# An antibody Fv against a helix-turn-helix protein

The target is a helix-turn-helix type 11 domain-containing protein from Prevotellaceae.

Target sequence: MELRNEIHRLNSLHRLIKMCNTGSPDELAHKLHISKRHLYNVLDDLRALGAKIDYSRSDYTFYYTNSFELHLVLII

Starting heavy (HC) and light (LC) variable domains, each numbered sequentially: VH: EVQLVQSGAEVKKPGESLKISCKGSGYTNNAGYFGWVRQMPGKGLEWMGIIPLVNSDTRYSPSFQGQVTISADKSISTAYLQWSSLKASDTAMYYCARPSKDFVAYAFWGQGTLVTVSS VL: DIQMTQSPSSLSASVGDRVTITCRASQSIIDDLNWYQQKPGKAPKLLIYAADNLQSGVPSRFSGSGSGTDFTLTISSLQPEDFATYYCQQDYAWPYTFGQGTKVEVK

Modelled complex:
Amino acid sequence: MELRNEIHRLNSLHRLIKMCNTGSPDELAHKLHISKRHLYNVLDDLRALGAKIDYSRSDYTFYYTNSFELHLVLII
Amino acid sequence: EVQLVQSGAEVKKPGESLKISCKGSGYTNNAGYFGWVRQMPGKGLEWMGIIPLVNSDTRYSPSFQGQVTISADKSISTAYLQWSSLKASDTAMYYCARPSKDFVAYAFWGQGTLVTVSS
Amino acid sequence: DIQMTQSPSSLSASVGDRVTITCRASQSIIDDLNWYQQKPGKAPKLLIYAADNLQSGVPSRFSGSGSGTDFTLTISSLQPEDFATYYCQQDYAWPYTFGQGTKVEVK
Repeated sequence: MELRNEIHRLNSLHRLIKMCNTGSPDELAHKLHISKRHLYNVLDDLRALGAKIDYSRSDYTFYYTNSFELHLVLII
Repeated sequence: EVQLVQSGAEVKKPGESLKISCKGSGYTNNAGYFGWVRQMPGKGLEWMGIIPLVNSDTRYSPSFQGQVTISADKSISTAYLQWSSLKASDTAMYYCARPSKDFVAYAFWGQGTLVTVSS
Repeated sequence: DIQMTQSPSSLSASVGDRVTITCRASQSIIDDLNWYQQKPGKAPKLLIYAADNLQSGVPSRFSGSGSGTDFTLTISSLQPEDFATYYCQQDYAWPYTFGQGTKVEVK
């Protein structure tokens, strides 16, 4: 299901940012199997949920600058 | 090749201070974090905390908050675990660990530092 | 905190056996579950990350499955070098937590 795939992608992105382990934008898009355009859209979705996200050129990682936690719940 | 080399075994008395180290090498950049894991003799693994190198925003397990200090020196790719006053119950093997650049699970582990605290 | 409960705590098996170890999380962790192997006197070794991804260099007889709260590590045909203690660990939320371990022993 497309929604389930998006939930797993969002969770994966969140984990990588939280752990300061994303790589460059090109590397991150590759890891997630999406375009850079799609990556920036998902980053904007996280920002809309309250995340503050910066990028470190020297450390090759996106990272949170606020206390942000994403808890995805599947209710069936 | 990624390697984590920890400082040598320590024999200490209760009340003494201690700082042990974990030096990483073989990374192509400075991204990532160090985690520390305790294993008491004959027991399982316990997550102690993590320090991201980008911002040193250290996070502790509640069991270790206030009991140890995790720090890092990014310039030499080294993380530290420090006690101000050791207790006999701190006797354990201490591992440092890091992820690969591709995921967040602990792909690389140091060899361990045995800390023995006895009177 | 998310508690991770492994089952069984220990088991006895023979070379060639199919071995199954389970890990249950106290709340949903989606697929943020890792498996480690540890032999006496050695550091843990990553086997499986994100529930079902085999780490590079790990034999294909190891596999992981599950999502949500219930996860399984399977060894399809146990080899002599597989006698060890196995730990699950969640990296979904801080604090990260390990299961208590499952010791796989020679029958």

All structures and outcomes here were computed, not measured, and real binding may differ.

## The first CDR loops

The first design combined HC N29A and A31L with LC I30Y and D31S. HC N29 had rested on target Y60 and HC A31 had grazed C20 and D59, while LC I30 lay against target N11 and L72 and LC D31 hydrogen-bonded to H8. With these mutations applied, contact was predicted to weaken, so the starting design remained the running best. The complex could not be placed reliably, leaving the cause open.

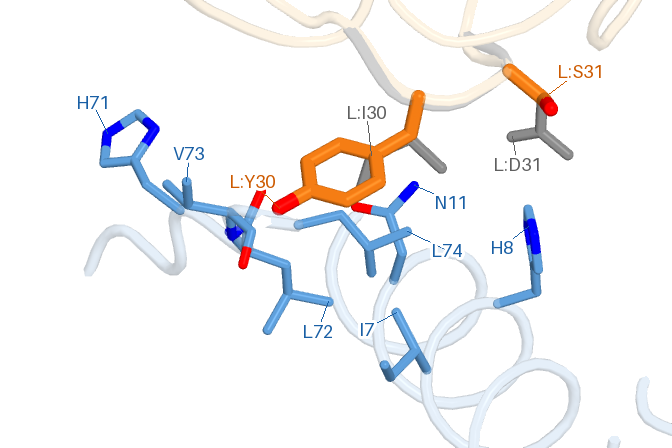
LC I30Y and D31S overlaid on the earlier pose near target H8, N11 and L72, with old side chains gray, new ones orange and target residues blue. Here and below, any dashes link polar atoms that lie close in one sampled model; the text counts only contacts that most of the models share.

## Around target M19

Next came HC V104P and LC W94F, in the two CDR3 loops. The valine had packed against target L16 and M19, the tryptophan against K18 and M19. The pair made a likely poorer binder than the running best, with a pose too uncertain to explain why.

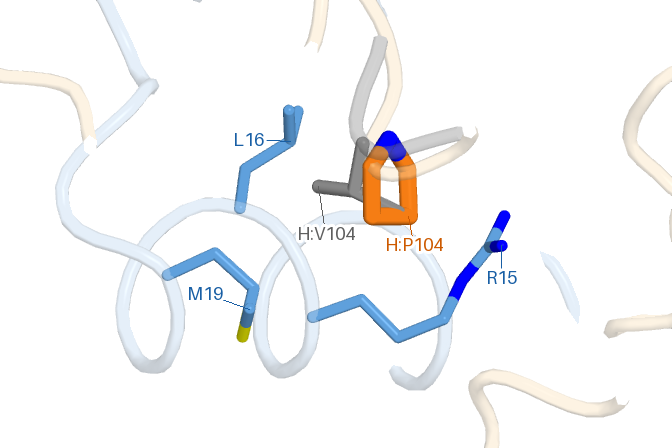
HC V104P overlaid on the earlier pose beside target R15, L16 and M19.

HC G32K, P99H and V104M were tried with LC Y96M. HC G32 had made a backbone hydrogen bond to target C20, HC P99 had brushed N21, and both HC V104 and LC Y96 had touched M19. Predicted affinity decreased. No dependable pose emerged, though larger side chains may have crowded the close approach to target C20 and N21.

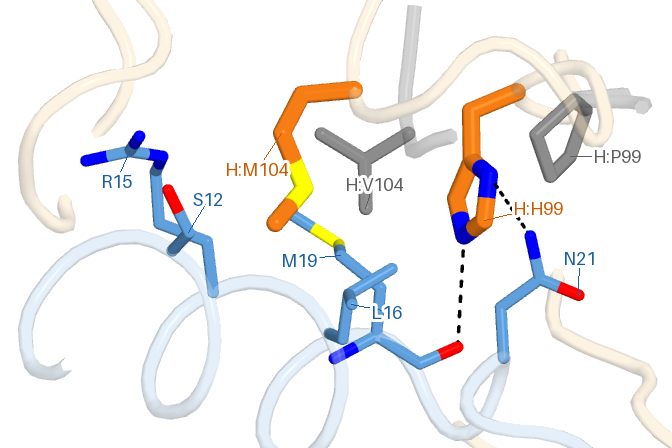
HC V104M and P99H with target L16, M19 and N21.

HC N55E altered a CDR2 residue that skimmed target Y63 and Y64, and the accompanying LC W94Y replaced the indole on K18 and M19. According to the prediction, this binder was far worse at holding the target. Its placement was unresolved, so the added charge and the new hydroxyl both remained suspects.

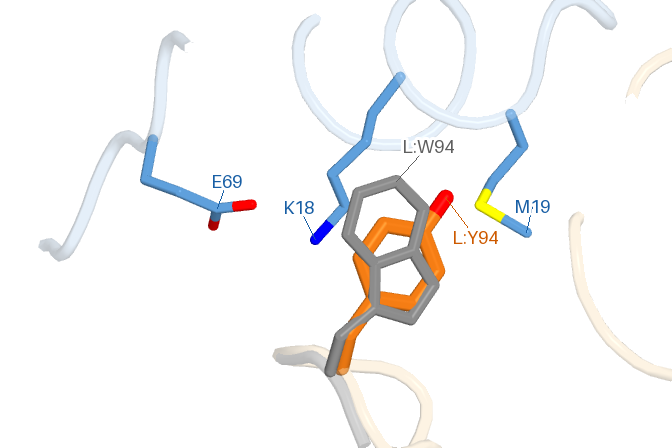
LC W94Y overlaid on the earlier pose near target K18, M19 and E69.

LC W94F returned, now with LC Y96F, changing two aromatics that lay on target M19. With both applied, contact was expected to strengthen, and this became the running best. The phenylalanines kept their predecessors' contacts, and HC V104 also reached target R15. Rings without polar groups plausibly suited the methionine, although LC W94F had also appeared in a poorer design and could not be credited alone.

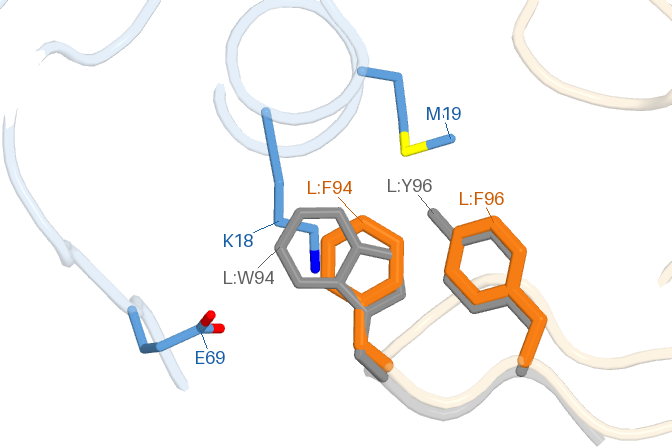
LC W94F and Y96F with target K18, M19 and E69.

The following design paired LC D91R with LC F96S. The aspartate had formed a salt bridge with target R15, and the phenylalanine had covered M19. The result was likely a much poorer binder than the running best. There was no trustworthy pose, but facing arginine with arginine while removing a hydrophobic ring would be expected to cost something.

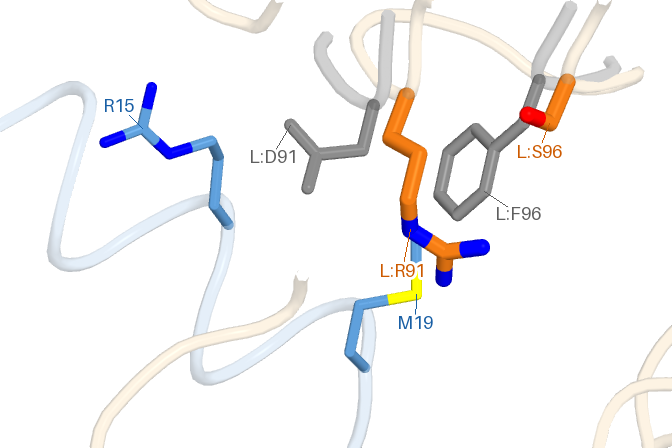
LC D91R and F96S with target R15 and M19.

## HC CDR3 and its neighbors

HC D102E, F103H and A105S came together with LC A93V. HC D102 had grazed target K31, the HC F103 backbone had bonded to N21, HC A105 had no steady partner, and LC A93 had brushed K18. Predicted affinity increased, and all four mutations were carried forward. HC E102 and H103 preserved the earlier contacts, HC S105 just reached target R15, and LC V93 packed against H71. That extra packing may have helped, but was never tested separately.

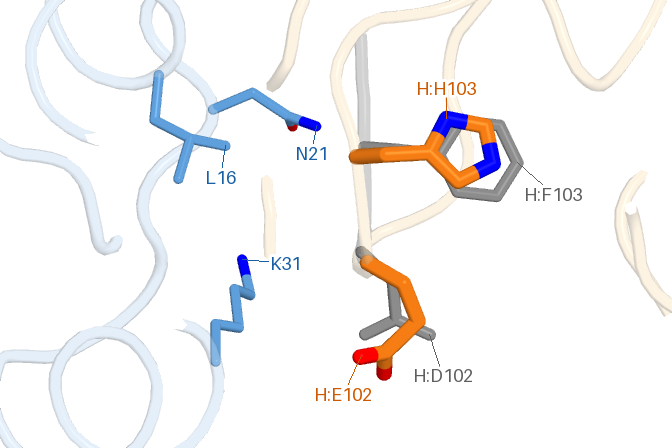
HC F103H and D102E with target L16, N21 and K31.

HC N29Y was then combined with HC K101G. The asparagine had sat on target Y60; the lysine had made a salt bridge to E27 and a backbone hydrogen bond to K31. The prediction made this binder far worse at holding the target. The glycine retained the backbone bond but could not pair with E27, the tyrosine found no steady partner, and framework HC K74 stopped packing against target D59. Losses at separate sites probably added up.

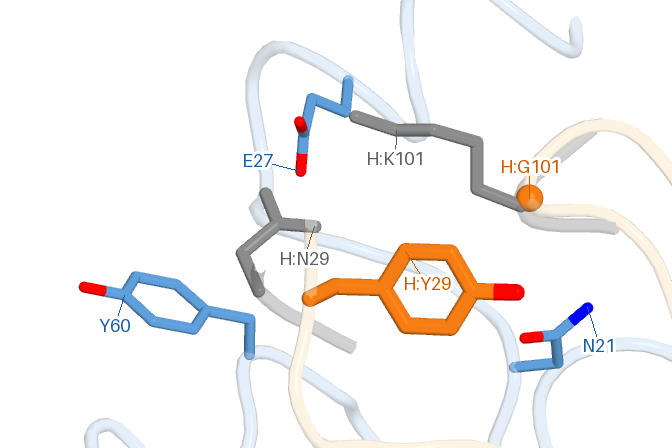
HC K101G and N29Y with target N21, E27 and Y60.

HC P52K and V104P replaced a proline on target C20 and a valine on R15, L16 and M19. With these applied, modelled contact weakened. Both new residues kept the old packing, and the lysine even bonded to the target K18 backbone, while HC K74 lost its packing on D59. The contacts did not clearly explain the decline.

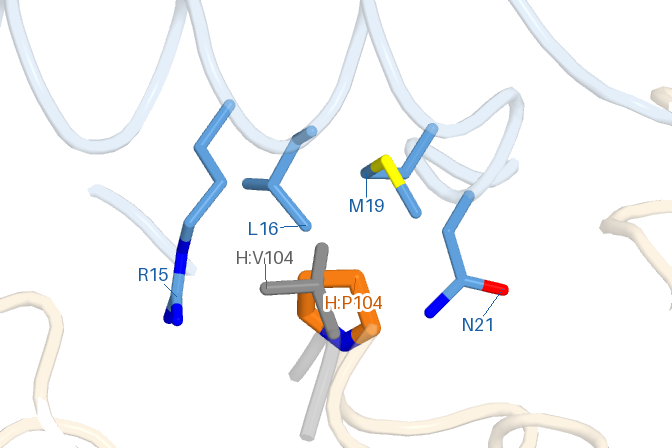
HC V104P with target R15, L16, M19 and N21.

HC K101G was next paired with LC D32N. The lysine had bridged to target E27, and the aspartate had engaged N11 and formed a salt bridge with R15. This was likely a poorer binder than the running best. The asparagine still hydrogen-bonded to R15, and LC D31 took up bonds to N11 and R15. However, the salt bridges from HC 101, LC 32 and LC 91 vanished, which probably outweighed that compensation.

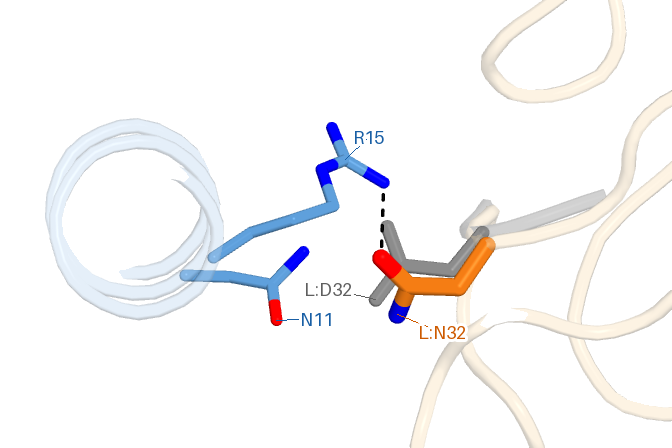
LC D32N with target N11 and R15.

## HC CDR2 and LC CDR3

HC G32H and V54L were combined with LC D91Q and F96S. The glycine had lightly touched target C20 and N21, the valine had nestled among C20, D59, T61 and Y63, and the LC pair had held R15 and M19. Predicted affinity fell. The leucine kept only D59 and Y63, the glutamine made glancing contacts, and neither histidine nor serine engaged steadily. LC D31 gained a salt bridge to target R15, apparently too little to offset the lost packing.

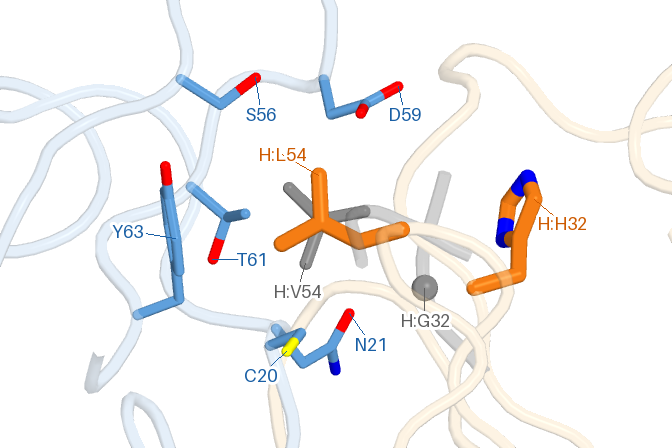
HC V54L and G32H with target C20, N21, D59, T61 and Y63.

HC V54R and LC D91A changed that same valine beside target C20 and the aspartate paired with R15. By the prediction, the binder became much worse at holding the target. No reliable arrangement was found; arginine may have been too long for the valine's niche, and alanine offered R15 no countercharge.

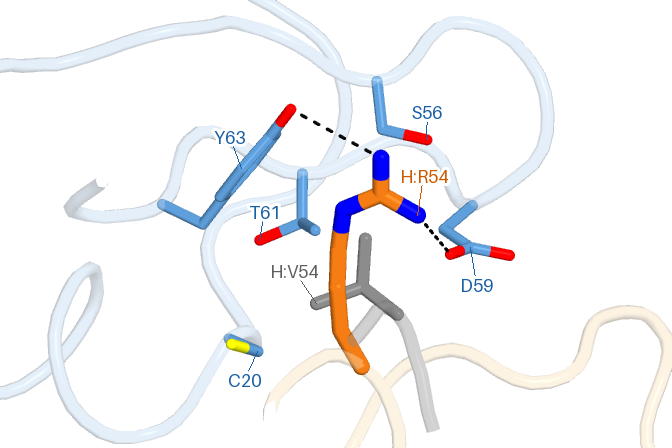
HC V54R with target C20, D59, T61 and Y63.

HC N55V and LC F94K replaced an asparagine at the edge of target Y63 and Y64 and a ring on K18 and M19. With both applied, contact was expected to weaken. The valine packed on Y63, but the lysine found no steady partner. HC R59 ended up near the like-charged target K18, and HC K74 lost its salt bridge to D59. Trading an aromatic for positive charge beside K18 was a plausible cause.

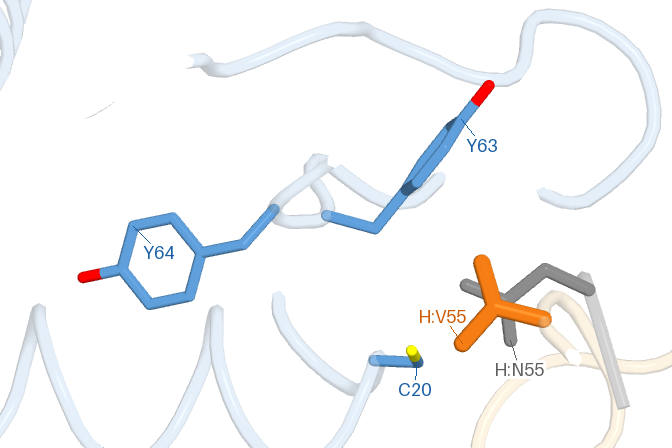
HC N55V with target C20, Y63 and Y64.

## HC CDR3 beside the target helix

HC V104P was tried with HC Y106M. The valine had contacted target R15, L16 and M19, whereas the tyrosine had no steady target contact. This was likely a better binder and became the running best. The proline kept the valine's partners, and the methionine remained off the target. LC D91 gained a backbone hydrogen bond to target K18 and LC F96 packed against that lysine, though HC I50 left M19 and HC K74 lost packing on D59. Since the proline had also featured in poorer designs, any benefit probably depended on its surroundings, perhaps through a subtle reseating of the loops.

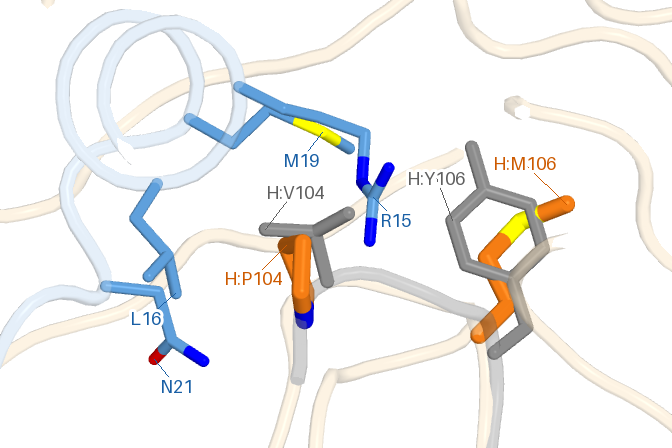
HC V104P and Y106M with target R15, L16, M19 and N21.

HC K101G was combined with the reversion HC M106Y, changing the lysine paired with target E27 and a methionine without steady target contact. Predicted affinity dropped sharply. The salt bridge went, HC P104 left target L16, and the new LC D91 and F96 contacts with K18 disappeared, although LC F94 now packed there. This fitted an indirect role for HC 106 but did not separate it from the lysine's loss.

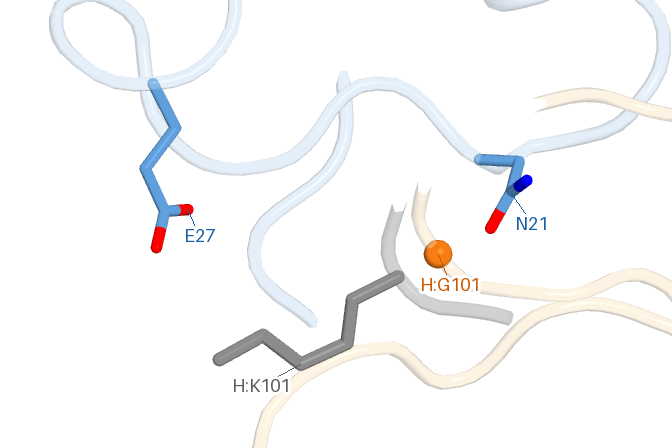
HC K101G with target N21 and E27.

## What the target wants

The best design overall carried HC D102E, F103H, V104P, A105S and Y106M with LC A93V, W94F and Y96F. Its modelled interface was confident, and it was predicted to bind far better than the start.

Final sequences: VH: EVQLVQSGAEVKKPGESLKISCKGSGYTNNAGYFGWVRQMPGKGLEWMGIIPLVNSDTRYSPSFQGQVTISADKSISTAYLQWSSLKASDTAMYYCARPSKEHPSMAFWGQGTLVTVSS VL: DIQMTQSPSSLSASVGDRVTITCRASQSIIDDLNWYQQKPGKAPKLLIYAADNLQSGVPSRFSGSGSGTDFTLTISSLQPEDFATYYCQQDYVFPFTFGQGTKVEVK

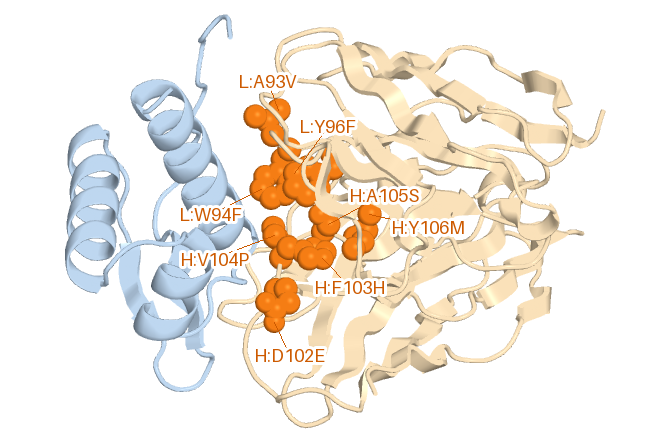
The final complex, with the target pale blue, the binder pale orange and side chains differing from the start as orange spheres.

The predictions favored hydrophobic cover for target M19, supplied by HC Y33, HC P104 and LC F96, with phenylalanine also at LC 94. Around target C20 they favored compact residues at HC G32, P52 and V54, while HC CDR3 backbone groups bonded to N21. LC I30, Y92 and V93 carried the packing around target N11, H71 and L72.

They also favored complementary charge: aspartates at LC 32 and 91 near target R15 and K18, and lysines at HC 101 and 74 facing E27 and D59. The changes to avoid were glycine at HC 101, bulk at HC 32 or 54, serine at LC 96, loss of the acid at LC 91, and positive charge at LC 94. Every design combined mutations, so these preferences remain inferences from the company each one kept.